Mutating a minibinder against a bacterial four helix bundle protein

Target sequence: MQDVHKLAVYAQARELAIAVYELTADFPPSERFGLTEQMRRAAVSIGSNIAEGCGRQGSRALSPFLHYALGSANELTFQLELASSLGHCANTEIDIVRARLERTRRMLIRLAEAIARSAKGVRSPSPPTSHPPPSTRGNSPAPALGSHAAAGSTPSP

Starting binder: MSEADRVIEAHASELTPDQRRIAHRAVAIAERRGIDVDPGHVVQAAQLYLGPDDEVLEDVIALSRR

In silico complex, binder last:
Amino acid sequence: MQDVHKLAVYAQARELAIAVYELTADFPPSERFGLTEQMRRAAVSIGSNIAEGCGRQGSRALSPFLHYALGSANELTFQLELASSLGHCANTEIDIVRARLERTRRMLIRLAEAIARSAKGVRSPSPPTSHPPPSTRGNSPAPALGSHAAAGSTPSP
Amino acid sequence: MSEADRVIEAHASELTPDQRRIAHRAVAIAERRGIDVDPGHVVQAAQLYLGPDDEVLEDVIALSRR
Repeated sequence: MQDVHKLAVYAQARELAIAVYELTADFPPSERFGLTEQMRRAAVSIGSNIAEGCGRQGSRALSPFLHYALGSANELTFQLELASSLGHCANTEIDIVRARLERTRRMLIRLAEAIARSAKGVRSPSPPTSHPPPSTRGNSPAPALGSHAAAGSTPSP
Repeated sequence: MSEADRVIEAHASELTPDQRRIAHRAVAIAERRGIDVDPGHVVQAAQLYLGPDDEVLEDVIALSRR
């Protein structure tokens, strides 16, 4: 992943961060260095981790940063629920941010899963496993670094 | 139209025009190179991109390999 601006999840992360800044602008001043700051940091961290992962060589280098981004998304999920429970903003405003967060989370997961699938097709030094998929095309994880698609009916090479 | 193209077309309502075009091109390139891709994963990979163009083709193929 060389160009982060081509990824739909990066655009979603940017919109989420803007929405969090707008939401927290109405929080009580007592939260300025508490929940407001923490929520803004978590939201920005999602996009920042995606960008850092894309700046490194190889698609495999992106995966750890996607997991960091998912961690920040989980943190923001808790913080949204806390803000709601404390009555810091209207439910309609929180619902907008929650919808953006869930869309961003889903896209992060899809990207991480796609990378994990492609990494399975590239052999790497990992413990051998022997789990041929059943049926004509089920697959089990193969040793990394070049375990090639045993497609089809005998799914493990 | 190949079977992979039929799988992509079964998902056409879920794809933007650019994503649909890139999915079909990725399958065609993969077939020409002898790379085995899962067409369902090609659809999912194309959906990762906003306004994809030919520059993402190698990424889409790599993310779709079986």

All structures and outcomes here were computed, not measured in an assay.

1. L48D with L63S yielded a binder predicted to grip the target far less firmly than the template, here the starting binder. Binder Leu48 had packed against target Arg110 and Leu111, and binder Leu63 against target Met1, Ala114 and Ile115. The design had no reliable pose, and either mutation could have been responsible.

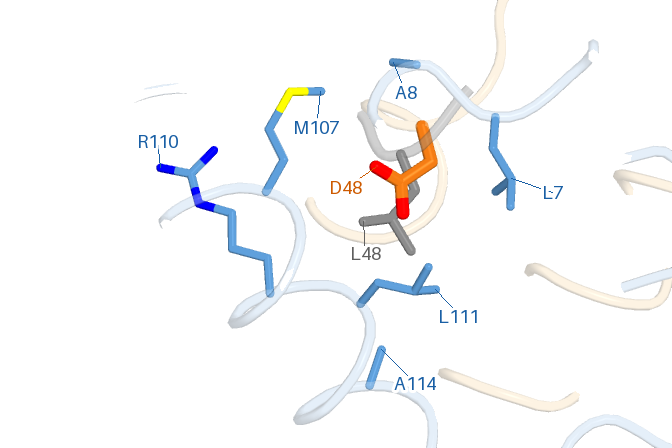
L48D overlaid on the template's pose near target Arg110 and Leu111, with the old side chain gray, the new one orange and target residues blue. Only one of the repeated predictions is pictured each time, with dashes for its possible hydrogen bonds; the text goes by what most predictions agree on, which may be fewer bonds.

2. For the L48D variant, predicted binding deteriorated sharply, again with no dependable pose. This mutation was therefore damaging by itself. A short, charged aspartate probably could not replace leucine against target Leu111 and the hydrocarbon stem of Arg110.

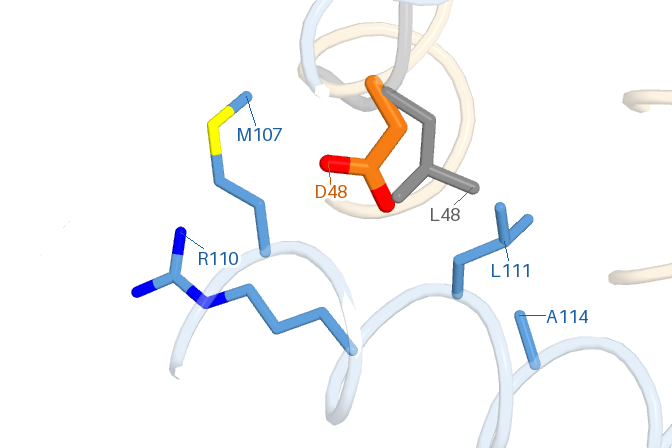
L48D overlaid on the template's pose near target Met107, Arg110, Leu111 and Ala114.

3. L48E with R66K probably impaired binding, and the binder could not be placed with confidence. Its Arg66 had made no lasting target contact, so suspicion fell on the charge at position 48, although the mutations were not separated.

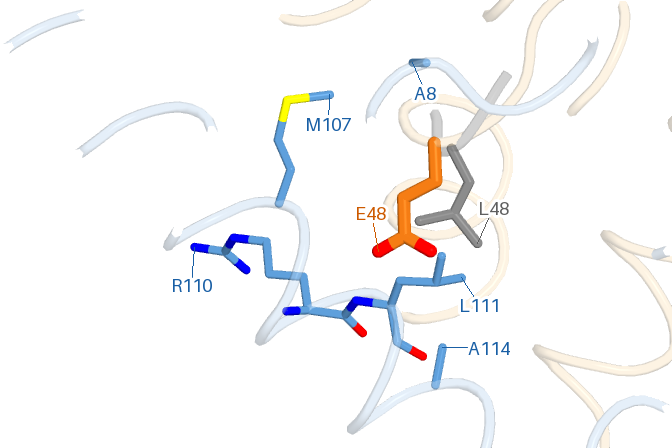
L48E near target Ala8, Arg110 and Leu111.

4. Carrying A62G, the binder formed a much weaker predicted interaction than the template, with an uncertain pose. Its Ala62 had only grazed target Ser118, so contacts hardly explained the loss. Flexible glycine may have destabilized the binder's fourth helix.

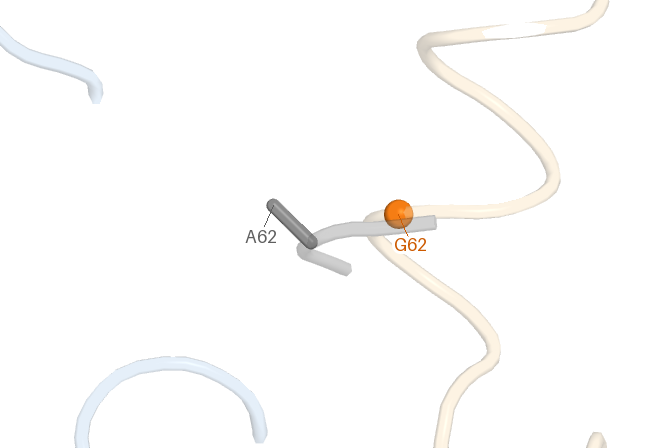
A62G, with no target residue close enough to be drawn.

5. The computed outcome of L63E was roughly flat for binding, and the template stayed. Binder Glu63 lost leucine's packing on target Met1 and Ile115, but still lay against Ala114 and gained a hydrogen bond from its backbone to target Arg117. These changes may have offset each other.

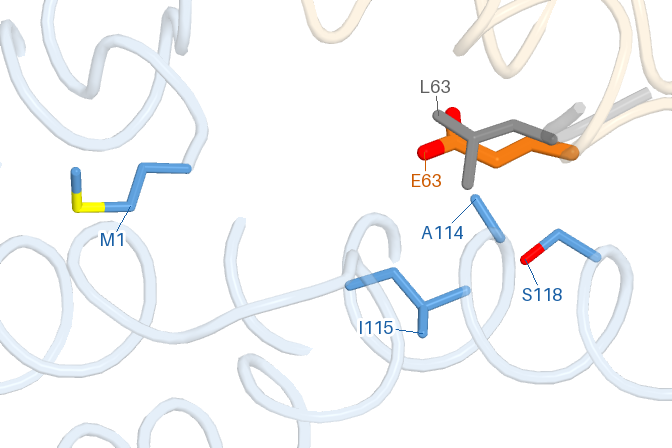
L63E near target Met1, Ala114, Ile115 and Ser118.

6. Y49N sent predicted binding far below the template's. Binder Tyr49, in the loop after the third helix, had rested on target Met1, Lys6 and Leu7. Small, polar asparagine probably could not cover that surface, and no trustworthy pose emerged.

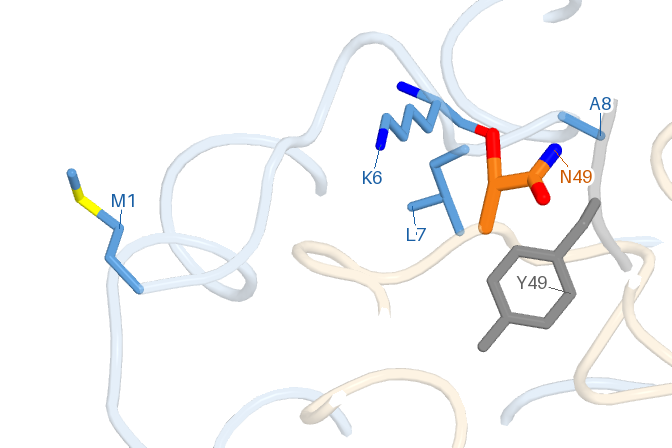
Y49N near target Met1, Lys6, Leu7 and Ala8.

7. L63F yielded a binder expected to grip less firmly than the template, without a settled pose. Since glutamate had been tolerated here, hydrophobicity alone was apparently not what counted. The rigid ring may have fitted poorly beside target Met1, Ala114 and Ile115.

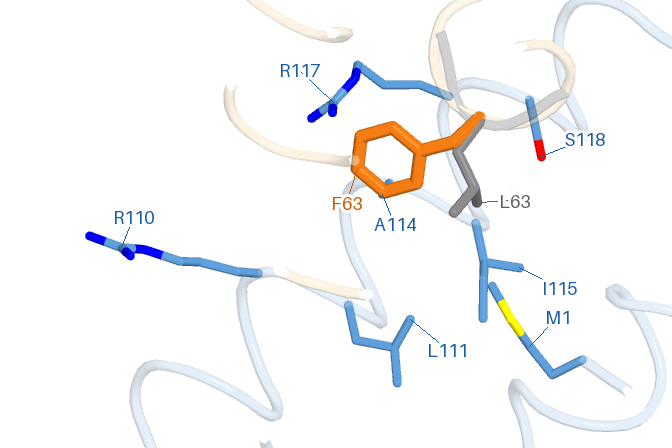
L63F overlaid on the template's pose near target Met1, Ala114 and Ile115.

8. For the D53A variant, modelled binding deteriorated greatly and the pose became unreliable. Binder Asp53 had made only glancing contact with target Lys6, too little to explain this. Its charge may have attracted the lysine, or its side chain may have helped shape the binder's loop.

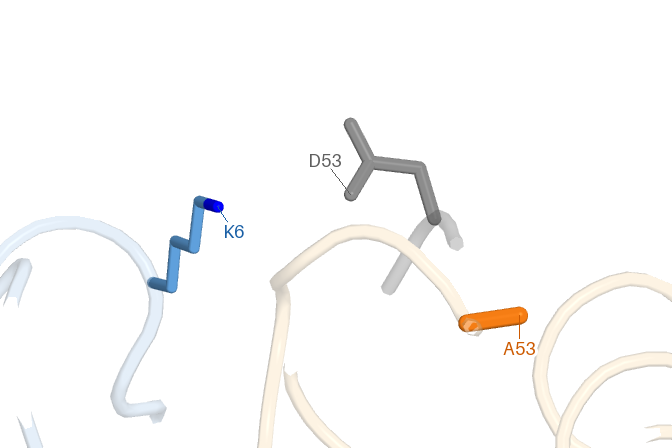
D53A overlaid on the template's pose near target Lys6.

9. R65Q probably made little difference to binding and was not kept. Binder Arg65, near the chain's end, had just brushed target Arg117, and glutamine found no consistent partner. The position seemed to contribute little.

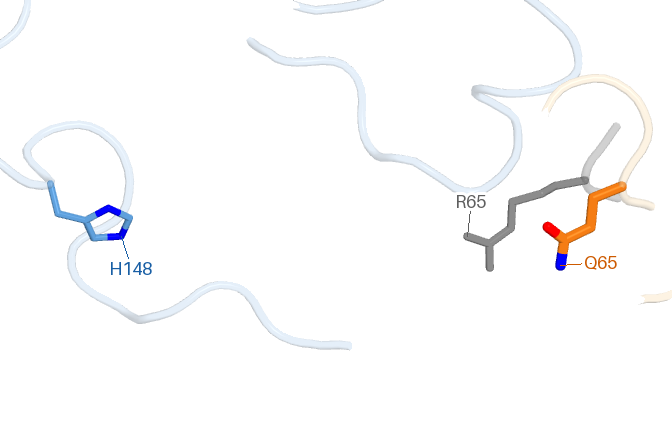
R65Q near target His148.

10. Carrying L48Q and R66K, the binder formed a weaker predicted interaction than the template and lacked a convincing pose. Glutamine is uncharged, which suggested that losing leucine's nonpolar packing on target Arg110 and Leu111 mattered even without an added charge. A contribution from R66K could not be excluded.

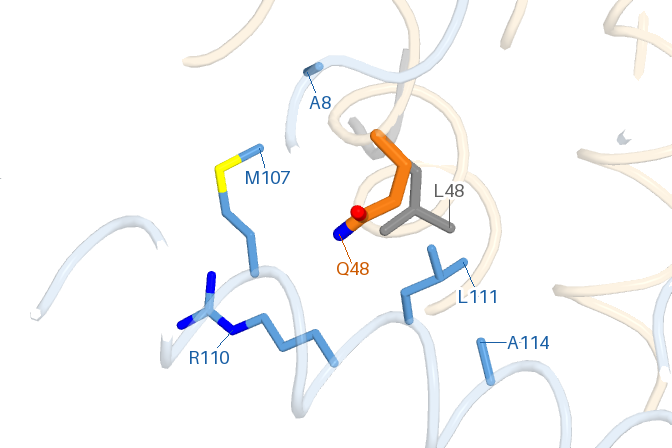
L48Q near target Ala8, Arg110 and Leu111.

11. The computed outcome of Y49K was negative for binding, with the pose left in doubt. Lysine is long but, like asparagine, lacks a broad ring to lay on target Met1 and Leu7. Its charge may also have been unwelcome beside target Lys6.

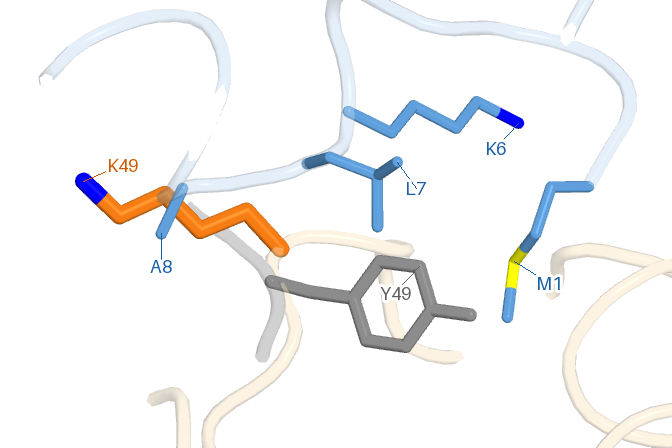
Y49K overlaid on the template's pose near target Met1, Lys6 and Leu7.

12. L48F with Y49F raised predicted binding greatly, and this design became the template. Binder Phe48 kept the main-chain hydrogen bond with target Ala8 and the packing on Arg110 and Leu111, while also reaching Met107 and Ala114. Binder Phe49, lacking tyrosine's hydroxyl, packed on target Leu7. Fuller coverage of the target helix was a plausible cause, but neither mutation was tested alone.

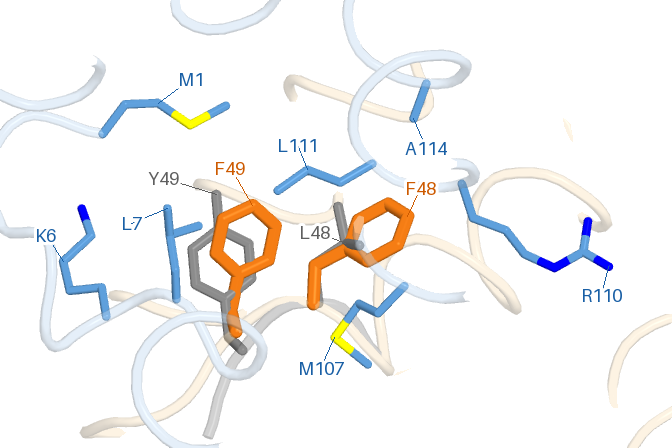
L48F and Y49F near target Leu7, Met107, Arg110, Leu111 and Ala114.

13. Q44E yielded a binder predicted to grip more firmly than the template, and it was carried forward. In the binder's third helix, Gln44 had hydrogen-bonded to target Arg117, whereas Glu44 formed a salt bridge with it. A negative charge on a side chain of similar shape apparently suited this arginine-bearing surface.

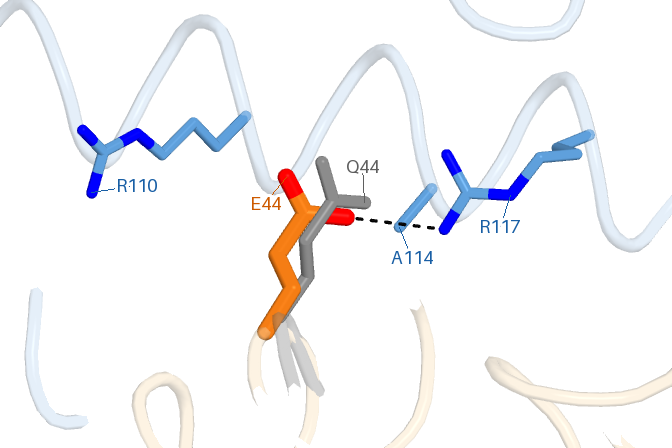
Q44E near target Arg110, Ala114 and Arg117.

14. For the L63Q variant, binding probably deteriorated. Binder Gln63 still touched target Ala114 and hydrogen-bonded to its backbone and to Ser118, but gave up Met1 and Ile115. The new bonds seemingly did not repay the lost packing. Glutamate had lost the same packing harmlessly on the earlier template, perhaps helped by its charge near target Arg117.

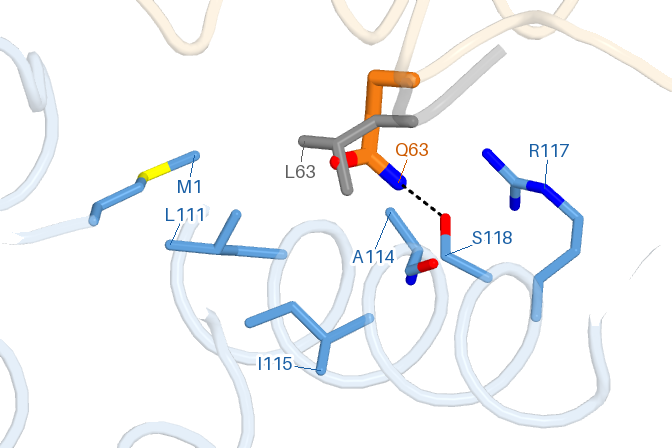
L63Q near target Met1, Ala114, Ile115, Arg117 and Ser118.

15. E44S with E55D probably impaired binding. Binder Ser44 replaced the salt bridge to target Arg117 with a hydrogen bond to Arg110. Binder Asp55 packed and formed a salt bridge with target Lys6, where Glu55 had made a backbone hydrogen bond, while binder Asp59 exchanged its Lys6 salt bridge for packing on target Met1. Losing the charge at position 44 was a likely, though unproven, cause.

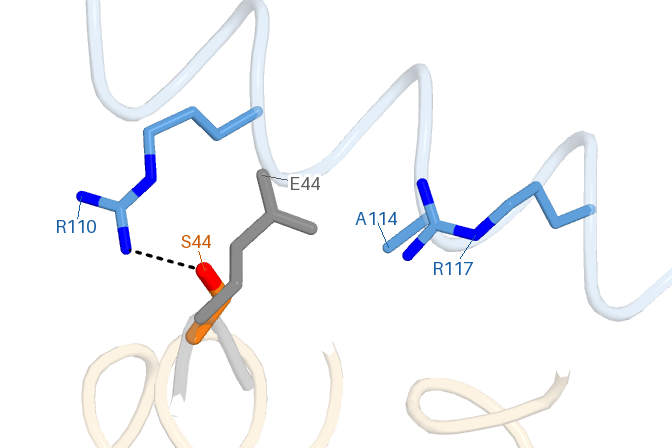
E44S near target Arg110, Ala114 and Arg117.

16. Carrying F49D, the binder formed a far weaker predicted interaction than the template and had no credible pose. Its Phe49 had covered target Met1 and Leu7 in the template. As with asparagine and lysine, a polar side chain seemed a poor substitute for a ring on these nonpolar residues.

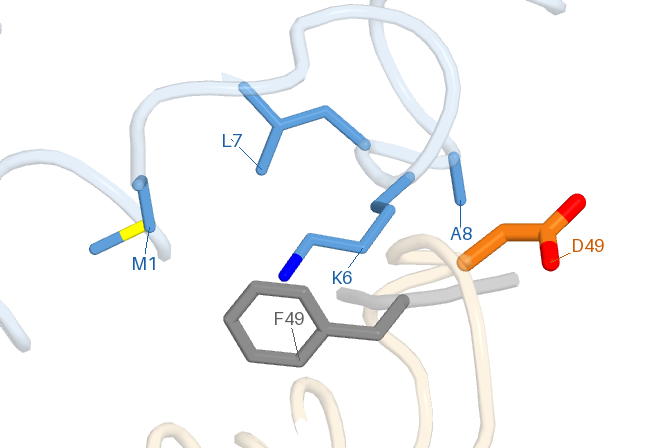
F49D overlaid on the template's pose near target Met1, Lys6 and Leu7.

17. The computed outcome of E44R with F48Y was strongly negative for binding. Binder Arg44 lost the salt bridge to target Arg117 and put a positive charge near Arg110. Binder Tyr48 hydrogen-bonded to the backbone of target Arg110 but lost Met107, and binder Phe49 and Leu63 both left target Met1. Charge repulsion and disturbed packing could each have contributed.

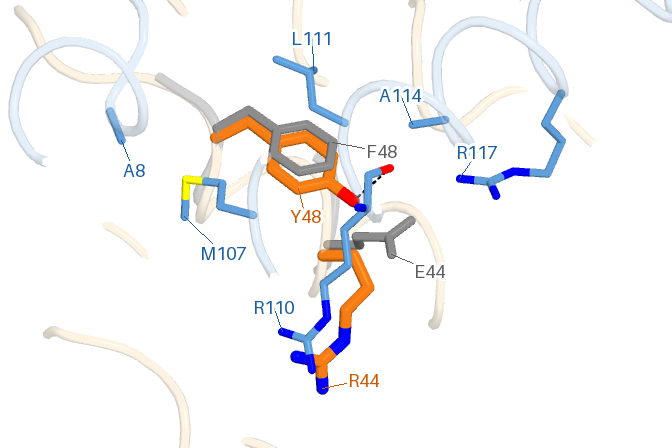
E44R and F48Y near target Met107, Arg110, Leu111 and Arg117.

18. L50P brought predicted binding down steeply. In the binder's loop, Leu50 had packed on target Ala8 and made a main-chain hydrogen bond with Lys6. Proline touched target Lys6, Leu7 and Ala8, but it has no backbone NH to donate, and the bond vanished, probably at considerable cost. Binder Phe49 also lost target Met1, and binder Asp59 its salt bridge with target Lys6.

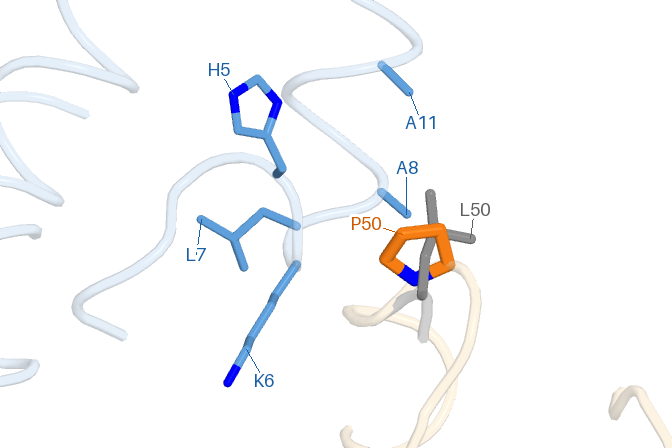
L50P near target Lys6, Leu7 and Ala8.

19. R21E yielded a binder predicted to grip more firmly than the template, and it was kept. Neither residue at this position in the binder's second helix held a target contact. Elsewhere, binder Gln47 gained a hydrogen bond to target Arg110, binder Leu50 packed on target Leu7, and binder Asp53 replaced Asp59 in the salt bridge with target Lys6. The effect was presumably indirect, perhaps through a more negative overall charge or a small structural shift.

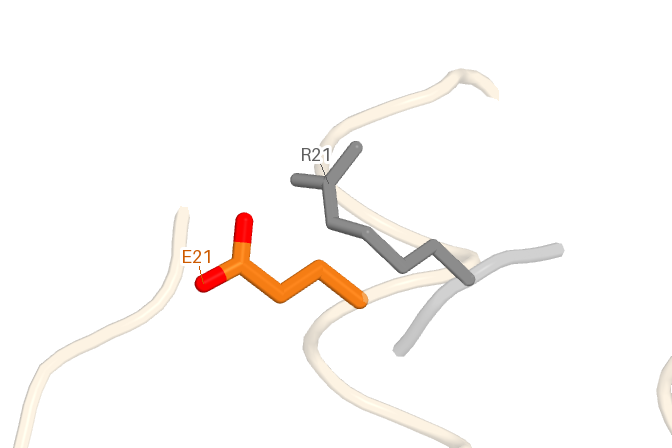
R21E, with no target residue close enough to be drawn.

The best design carried R21E, Q44E, L48F and Y49F. It had a confidently modelled interface and was predicted to bind far better than the starting binder.

Final binder: MSEADRVIEAHASELTPDQREIAHRAVAIAERRGIDVDPGHVVEAAQFFLGPDDEVLEDVIALSRR

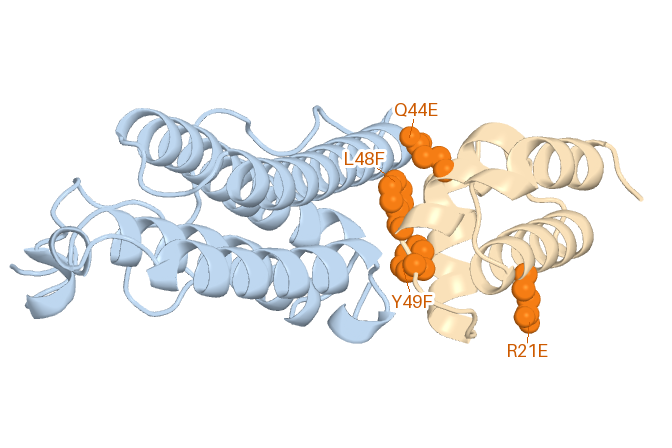
The whole final complex, with the target pale blue, the binder pale orange and side chains that differ from the start as orange spheres.

The predictions favored a nonpolar center at binder positions 48 to 50. Phe48 covered target Met107, Arg110, Leu111 and Ala114, and Phe49 covered target Met1 and Leu7. Main-chain hydrogen bonds joined binder residues 48 and 50 to target Ala8 and Lys6. Designs with polar replacements at 48 or 49, or proline at 50, all fared worse.

Around that center, the predictions favored acidic side chains facing the target's basic ones: binder Glu44 for target Arg110 and Arg117, and binder Asp53 for target Lys6. Binder His41 and Gln47 added hydrogen bonds to the arginines, though neither was varied. Glutamate was also preferred to arginine at binder position 21, away from the interface.

In the binder's fourth helix, leucine at 63 suited target Met1, Ala114 and Ile115, and glutamate was tolerated. The predictions argued against phenylalanine or glutamine there, against glycine at 62, and against giving up the negative charge at 53 or, less certainly, at 44.